Biochemist: The site is a helical surface where greasy side chains lie among charged and polar ones, so a binder has to displace water from chemically varied ground. The target is a DNA binding HTH domain-containing protein from Acidobacteriota, possibly just one domain of it, and the binder is an 87-residue miniprotein.

The target sequence is: MKQRSADDGVPEDATGDLGDRLDQLVRHLVSQGVSLAQARRIFERQFILASLQLNQGNLSRSATSLGIHRNTLRTKVDALRIQSSEYRPSSKRNRSK

The starting binder is: SPPTLTPRQLTAYVFEAMMIYPLVKRARDPEGIRLLDRLLSLLDGEDGPPAAEAERAARELWRWWNRVAAEVRAADAEAHGGRRRAA

Structural biologist: All the structures and binding effects we discuss are predicted by computation, and none is measured.

Biochemist: What does alanine 17 to leucine do, in the binder's first helix?

Structural biologist: The starting design has no reliable placement on the target, so Ala17 has no assignable partners. The replacement is predicted to be deleterious. The mutant is also unplaced, leaving no contacts to explain why.

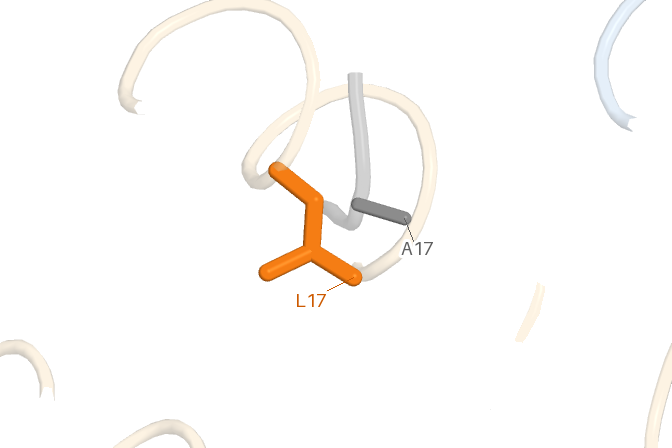
Alanine 17 to leucine, with the old binder overlaid on the new pose, the old side chain gray and the new one orange; target residues, blue in close-ups, are too distant to be drawn here. The close-ups each come from a single predicted structure, whose polar contacts are dashed; the text counts only contacts that most of the models share.

Biochemist: And aspartate 37 to methionine, in the second helix of the starting design?

Structural biologist: Asp37's partners are equally uncertain. This mutant is disfavored by the calculation and finds no settled position. Losing a charge may matter, but that is a guess.

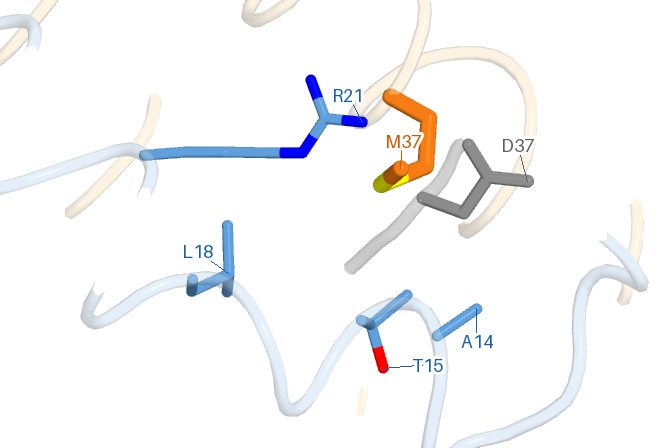
Aspartate 37 to methionine, with target Ala14, Thr15, Leu18 and Arg21.

Biochemist: What about proline 22 to glycine together with arginine 28 to glycine?

Structural biologist: Pro22 is in the first helix and Arg28 in a loop, neither with defined contacts. The pair is predicted to be deleterious, and docking stays uncertain. Glycines could loosen the backbone, though I can't separate their effects.

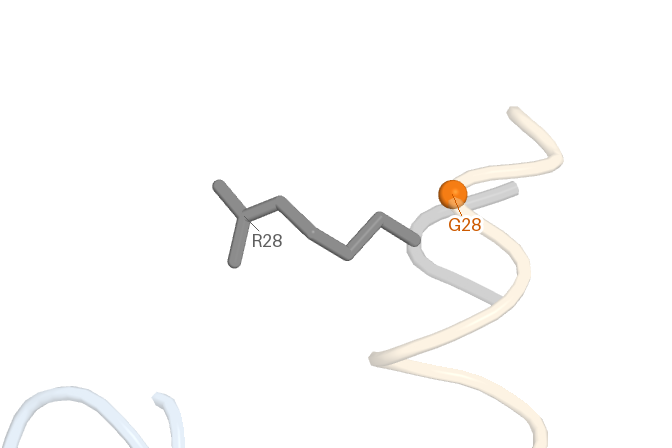
Arginine 28 to glycine, with the old binder overlaid on the new pose and no target residue near enough to draw.

Biochemist: How does asparagine 66 to arginine fare, in the third helix?

Structural biologist: Asn66 has no identifiable partner either. The replacement is predicted to be beneficial, making this the best design so far. The binder now takes a defined position, with Arg66 grazing target Gln53 and Leu54. Longer reach may help, though such light contact hardly explains the change.

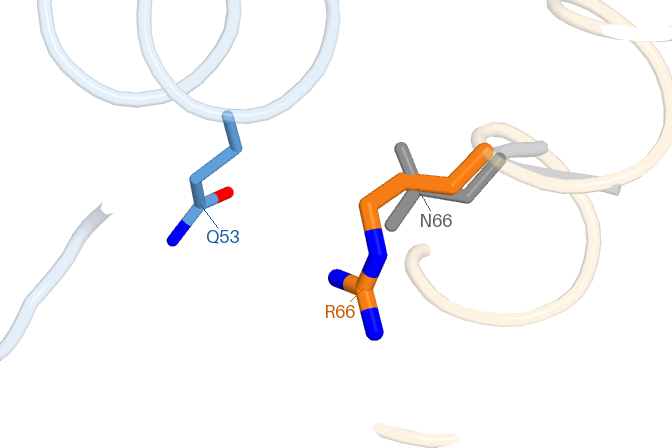
Asparagine 66 to arginine near target Gln53, with the old binder overlaid on the new pose.

Biochemist: Keeping Arg66, what happens with leucine 40 to methionine?

Structural biologist: Leu40, in the second helix, nestles against target Leu18, Arg21 and Leu22. Methionine is disfavored by the calculation, and the placement becomes uncertain again. Both residues are hydrophobic, so leucine's shape probably matters.

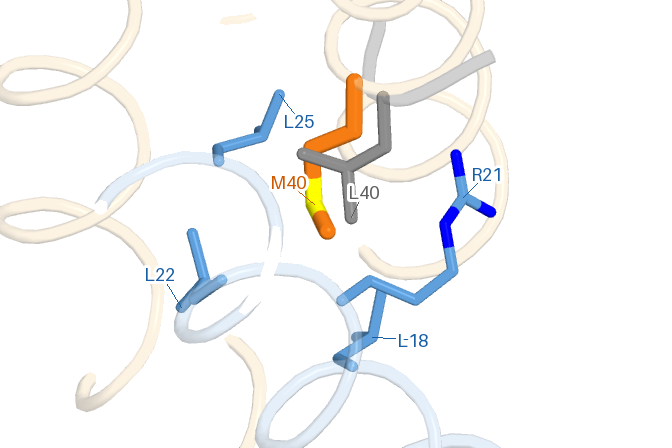
Leucine 40 to methionine, with target Leu18, Arg21, Leu22 and Leu25.

Biochemist: And alanine 17 to leucine on this background?

Structural biologist: Here Ala17 just brushes target Leu22. The mutant is predicted to be strongly deleterious and no longer docks convincingly. I infer that the gap has room for a methyl group but not for leucine.

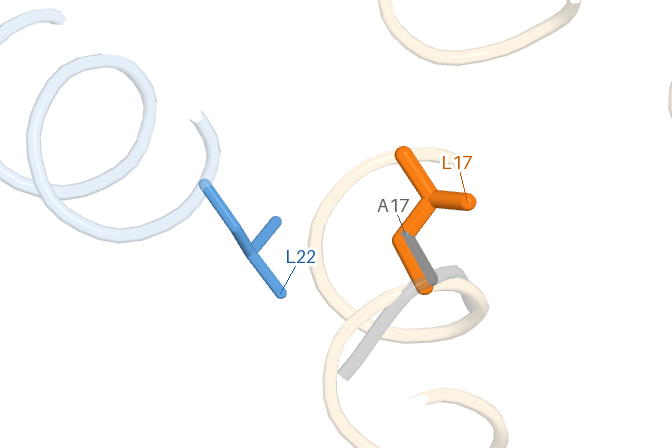
Alanine 17 to leucine beside target Leu22.

Biochemist: What of glutamate 16 to tyrosine?

Structural biologist: Glu16, in the first helix, rests against target Gln46. Tyrosine is heavily disfavored by the calculation, with no dependable arrangement left. The rigid ring may fit badly beside that polar residue, or the charge may be missed.

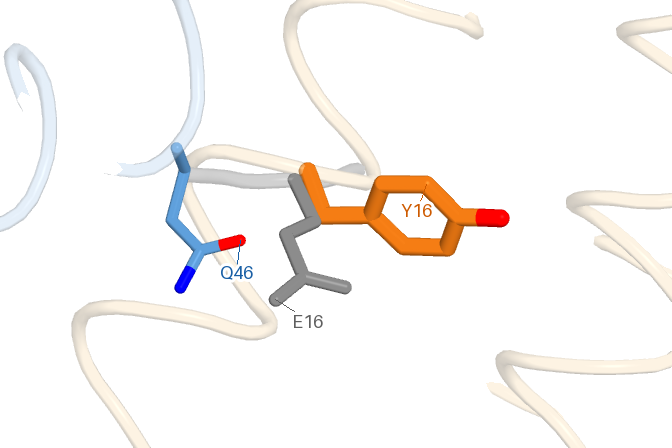
Glutamate 16 to tyrosine near target Gln46, with the mutant overlaid on the earlier pose.

Biochemist: In the same helix, how about valine 14 to phenylalanine?

Structural biologist: Val14 meets target Leu25 and Leu29. This replacement is predicted to be highly deleterious, and the binder loses its defined position. Phenylalanine suits leucines chemically, but its bulk probably holds the helices apart.

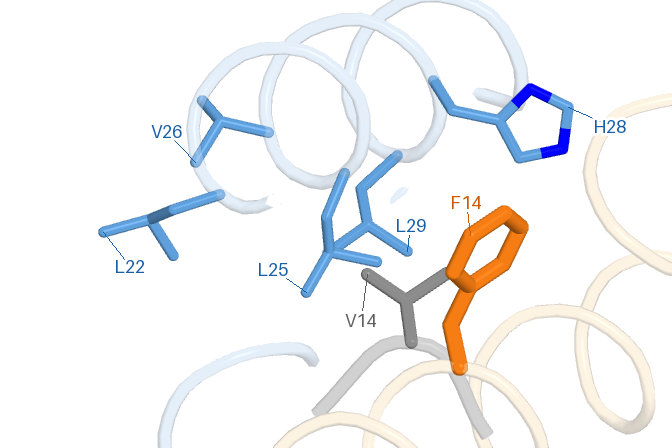
Valine 14 to phenylalanine, with target Leu22, Leu25, Val26, His28 and Leu29.

Biochemist: Suppose tyrosine 21 to serine comes with leucine 40 to isoleucine.

Structural biologist: Tyr21, in the first helix, lies across target Thr15, Leu18, Gly19 and Leu22 and hydrogen-bonds to the Thr15 backbone. Binder Leu40 shares those leucines and touches target Arg21. The combination is strongly disfavored by the calculation, leaving no credible complex. Serine lacks the ring's surface and reach, while isoleucine branches closer to the backbone; either could be responsible.

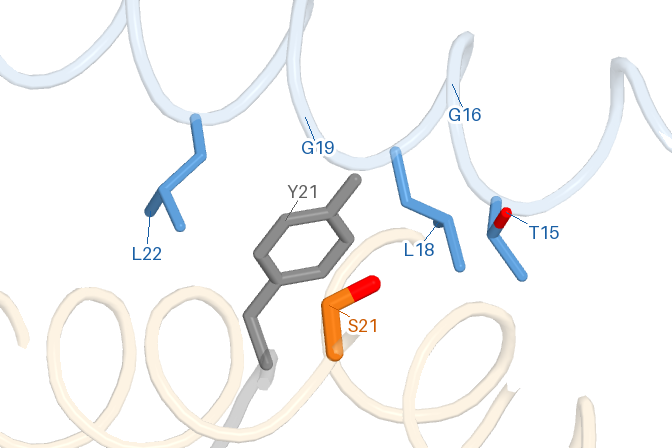
Tyrosine 21 to serine, overlaid on the earlier pose, with target Thr15, Leu18, Gly19 and Leu22.

Biochemist: How about threonine 11 to methionine?

Structural biologist: Thr11, in the first helix, sits against target Leu29 and Ile42. Methionine is predicted to be very deleterious, and its contacts can't be assigned with confidence. The longer side chain probably overfills a space that suits compact threonine.

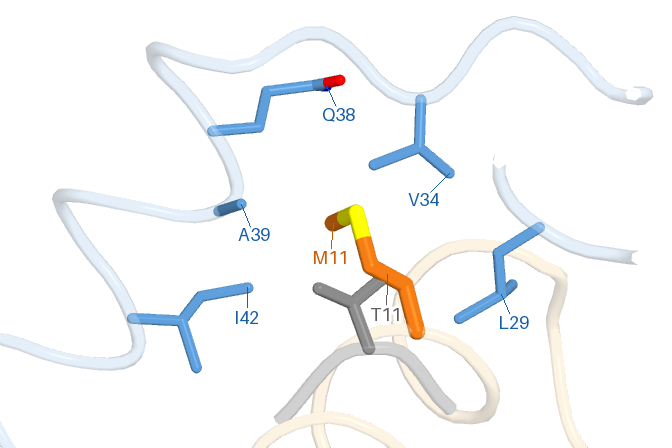
Threonine 11 to methionine, with target Leu29, Val34, Gln38, Ala39 and Ile42.

Biochemist: What does tryptophan 62 to arginine do?

Structural biologist: Trp62, in the third helix, leans on target Ala50. Arginine is favored by the calculation and joins the best design so far. It lightly touches target Gln53, while binder Ala12 takes over from Glu16 against target Gln46. A flexible, charged side chain may suit the polar surroundings of Gln53 better than a large ring.

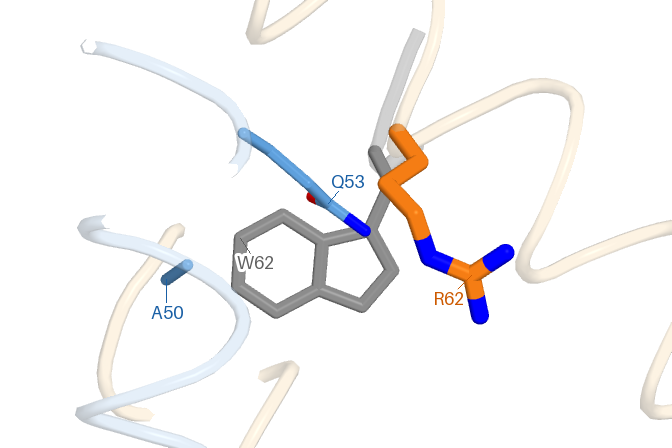
Tryptophan 62 to arginine, with target Ala50 and Gln53.

Biochemist: With Arg62 and Arg66 in place, what about arginine 28 to tryptophan?

Structural biologist: From its loop, Arg28 forms salt bridges with target Asp8 and Glu12, lies against Asp8 and Val10, and hydrogen-bonds to the Val10 backbone. The calculation strongly disfavors tryptophan and gives no trustworthy placement. A neutral ring cannot supply those salt bridges, which is the likely cost.

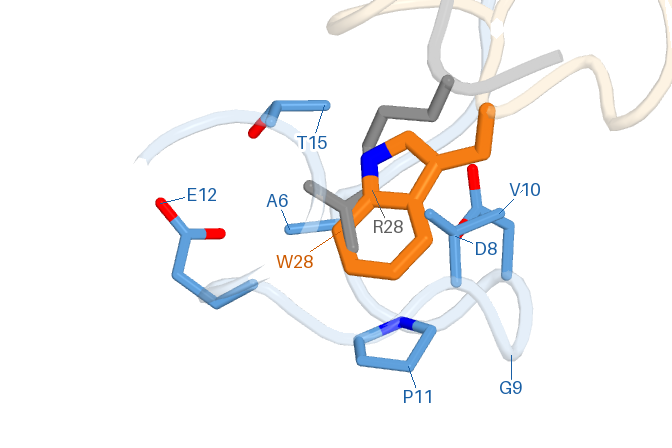
Arginine 28 to tryptophan, overlaid on the earlier pose, with target Asp8, Val10 and Glu12.

Biochemist: And arginine 28 to isoleucine?

Structural biologist: Arg28 starts with the same partners. Isoleucine too is predicted to be highly deleterious, leaving the binder unplaced. Since large and smaller hydrophobic residues fare alike, I suspect this acidic stretch calls for positive charge and hydrogen bonding.

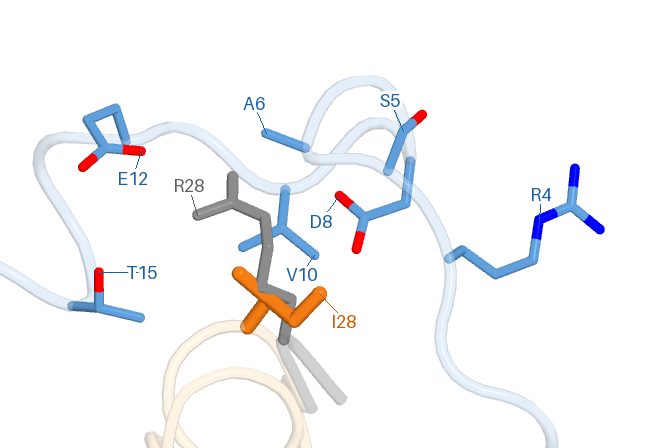
Arginine 28 to isoleucine, overlaid on the earlier pose, with target Asp8, Val10 and Glu12.

Biochemist: Next door, what does alanine 27 to threonine do?

Structural biologist: Ala27, at the end of the first helix, only skims target Asp8. The replacement is predicted to be neutral, so the best design so far is unchanged. Thr27 finds no lasting partner, binder Ala12 leaves target Gln46, and binder Arg28 loses its salt bridge to target Glu12. Those particular contacts appear dispensable.

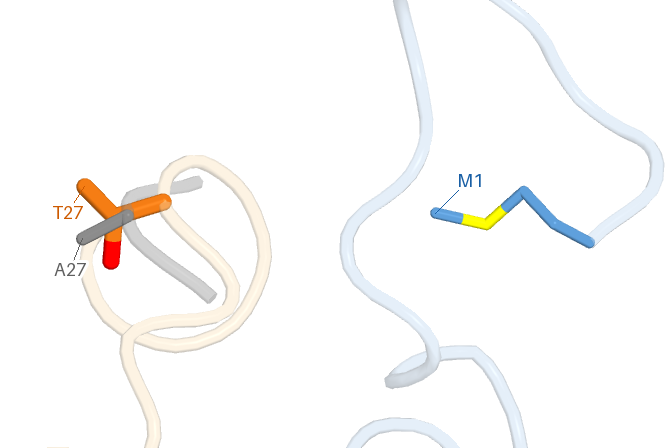
Alanine 27 to threonine, with target Met1.

Biochemist: What about tyrosine 21 to glutamine with valine 24 to proline?

Structural biologist: Tyr21 covers target Thr15, Leu18, Gly19 and Leu22 and makes its backbone hydrogen bond, while Val24, in the same helix, grazes Thr15 and Leu18. This mutant is heavily disfavored by the calculation and has no clear docking position. Losing the ring could explain that, but so could proline distorting the helix.

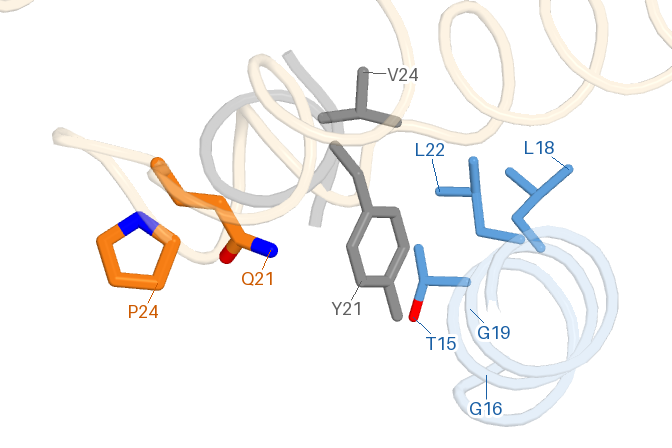
Tyrosine 21 to glutamine and valine 24 to proline, overlaid on the earlier pose, with target Thr15, Leu18, Gly19 and Leu22.

Biochemist: And arginine 8 to glutamate together with alanine 27 to threonine?

Structural biologist: Arg8, early in the first helix, rests on target Ile42, and Ala27 skims target Asp8. The pair is predicted to be beneficial, and both replacements are kept. Glu8 hydrogen-bonds to target Gln38, while Thr27 again has no steady partner. Binder Arg66 gains a hydrogen bond to the backbone of target Glu86, and binder Ala12 leaves target Gln46. Threonine alone is neutral, so the glutamate probably drives the gain, perhaps because negative charge suits nearby target Arg41.

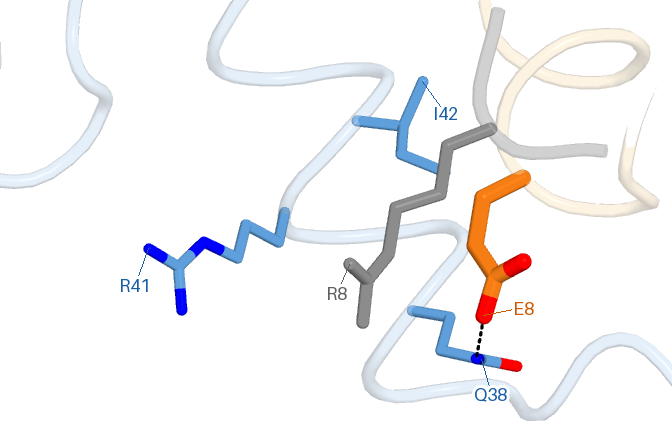
Arginine 8 to glutamate, with target Gln38, Arg41 and Ile42.

Biochemist: On that design, how does proline 7 to leucine fare?

Structural biologist: Pro7, near the start of the first helix, makes only glancing contact with target Val34. The calculation favors leucine, giving a new best design so far. Leu7 settles against target Gln32 and Val34, and binder Ile33 meets target Leu18. The new hydrogen bonds from Glu8 and Arg66 disappear, as does binder Arg73's packing against target Leu54. The added nonpolar contact seems to outweigh those losses.

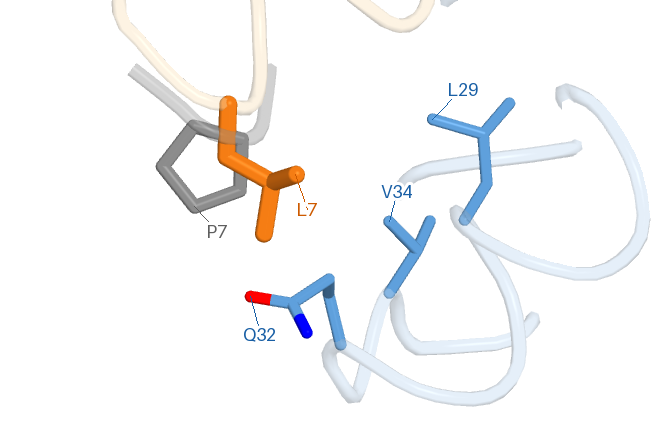
Proline 7 to leucine, with target Leu29, Gln32 and Val34.

Biochemist: Carrying Leu7 forward, what happens with leucine 40 to arginine?

Structural biologist: Leu40 still sits among target Leu18, Arg21 and Leu22. Arginine is predicted to be strongly deleterious. It gives up both leucines and touches only target Arg21, bringing two positive charges together. Binder Met19 also loses target Phe43 and Gln46, and binder Ile33 loses target Leu18. Repulsion and lost hydrophobic packing probably disturb the wider interface.

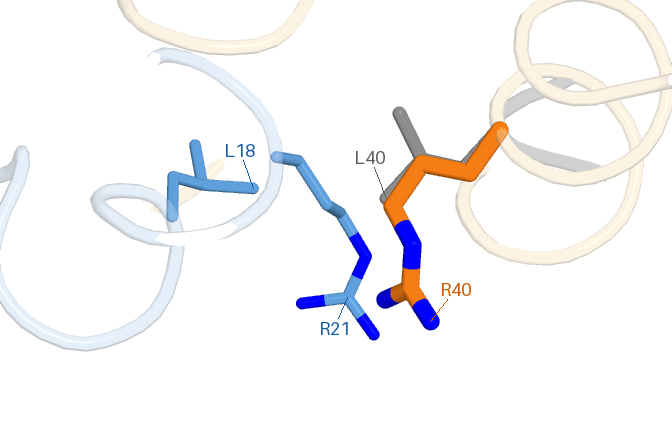
Leucine 40 to arginine near target Leu18 and Arg21, with the old binder overlaid on the new pose.

Biochemist: And leucine 40 to tryptophan?

Structural biologist: Leu40 begins with the same three neighbors. Tryptophan is sharply disfavored by the calculation, and no reliable complex remains. Its ring is probably too large. Taken with methionine and arginine, it suggests that this spot selects for shape as well as hydrophobicity.

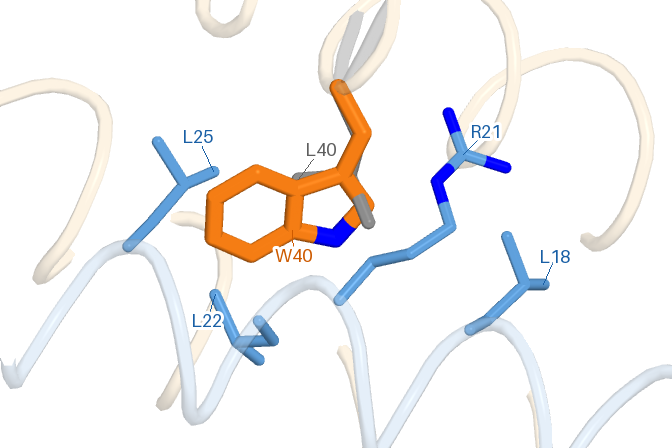
Leucine 40 to tryptophan, overlaid on the earlier pose, with target Leu18, Arg21, Leu22 and Leu25.

Biochemist: Which design is best overall?

Structural biologist: The one combining proline 7 to leucine, arginine 8 to glutamate, alanine 27 to threonine, tryptophan 62 to arginine and asparagine 66 to arginine. It is predicted to be far better than the start, with a confidently modelled interface.

Its sequence is: SPPTLTLEQLTAYVFEAMMIYPLVKRTRDPEGIRLLDRLLSLLDGEDGPPAAEAERAARELRRWWRRVAAEVRAADAEAHGGRRRAA

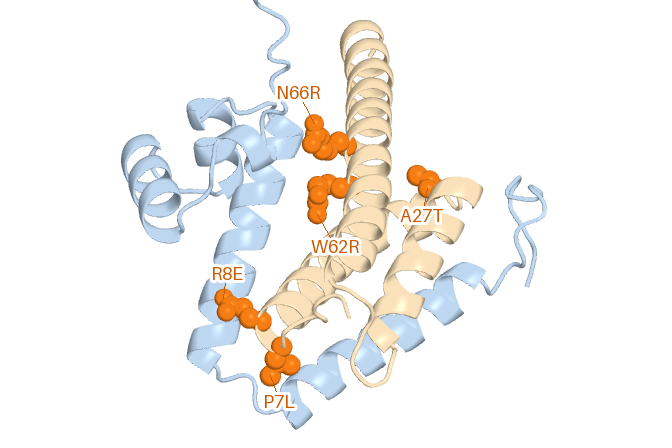
The whole final complex, with the target pale blue, the binder pale orange and side chains that differ from the start as orange spheres.

Biochemist: So what does this target want from a binder?

Structural biologist: The predictions favor a closely fitted, mostly nonpolar first helix. Leu7 meets target Gln32 and Val34, compact Thr11 and Val14 flank target Leu29, and Phe15, Met18 and Met19 cover a surface including target Leu22, Val26, Ile42, Phe43 and Phe47. Tyr21 supplies both a ring and a hydrogen bond to the target backbone. From the second helix, Leu40 fits against target Leu18 and Leu22.

Around that core, they favor matched polar groups. Binder Asp37 and Asp44 form salt bridges with target Arg21, and binder Ser41 hydrogen-bonds to it. Glutamate appears preferable to arginine at position 8, and arginines at 62 and 66 lie against target Gln53. Arginine at 28 is much preferred to hydrophobic residues, although its salt bridges are not among the final contacts.

The calculations argue against extra bulk at binder positions 11, 14, 16 and 17, and against positive charge or a different nonpolar shape at 40. Both double mutants lacking Tyr21 also fare poorly, so keeping it is the cautious choice.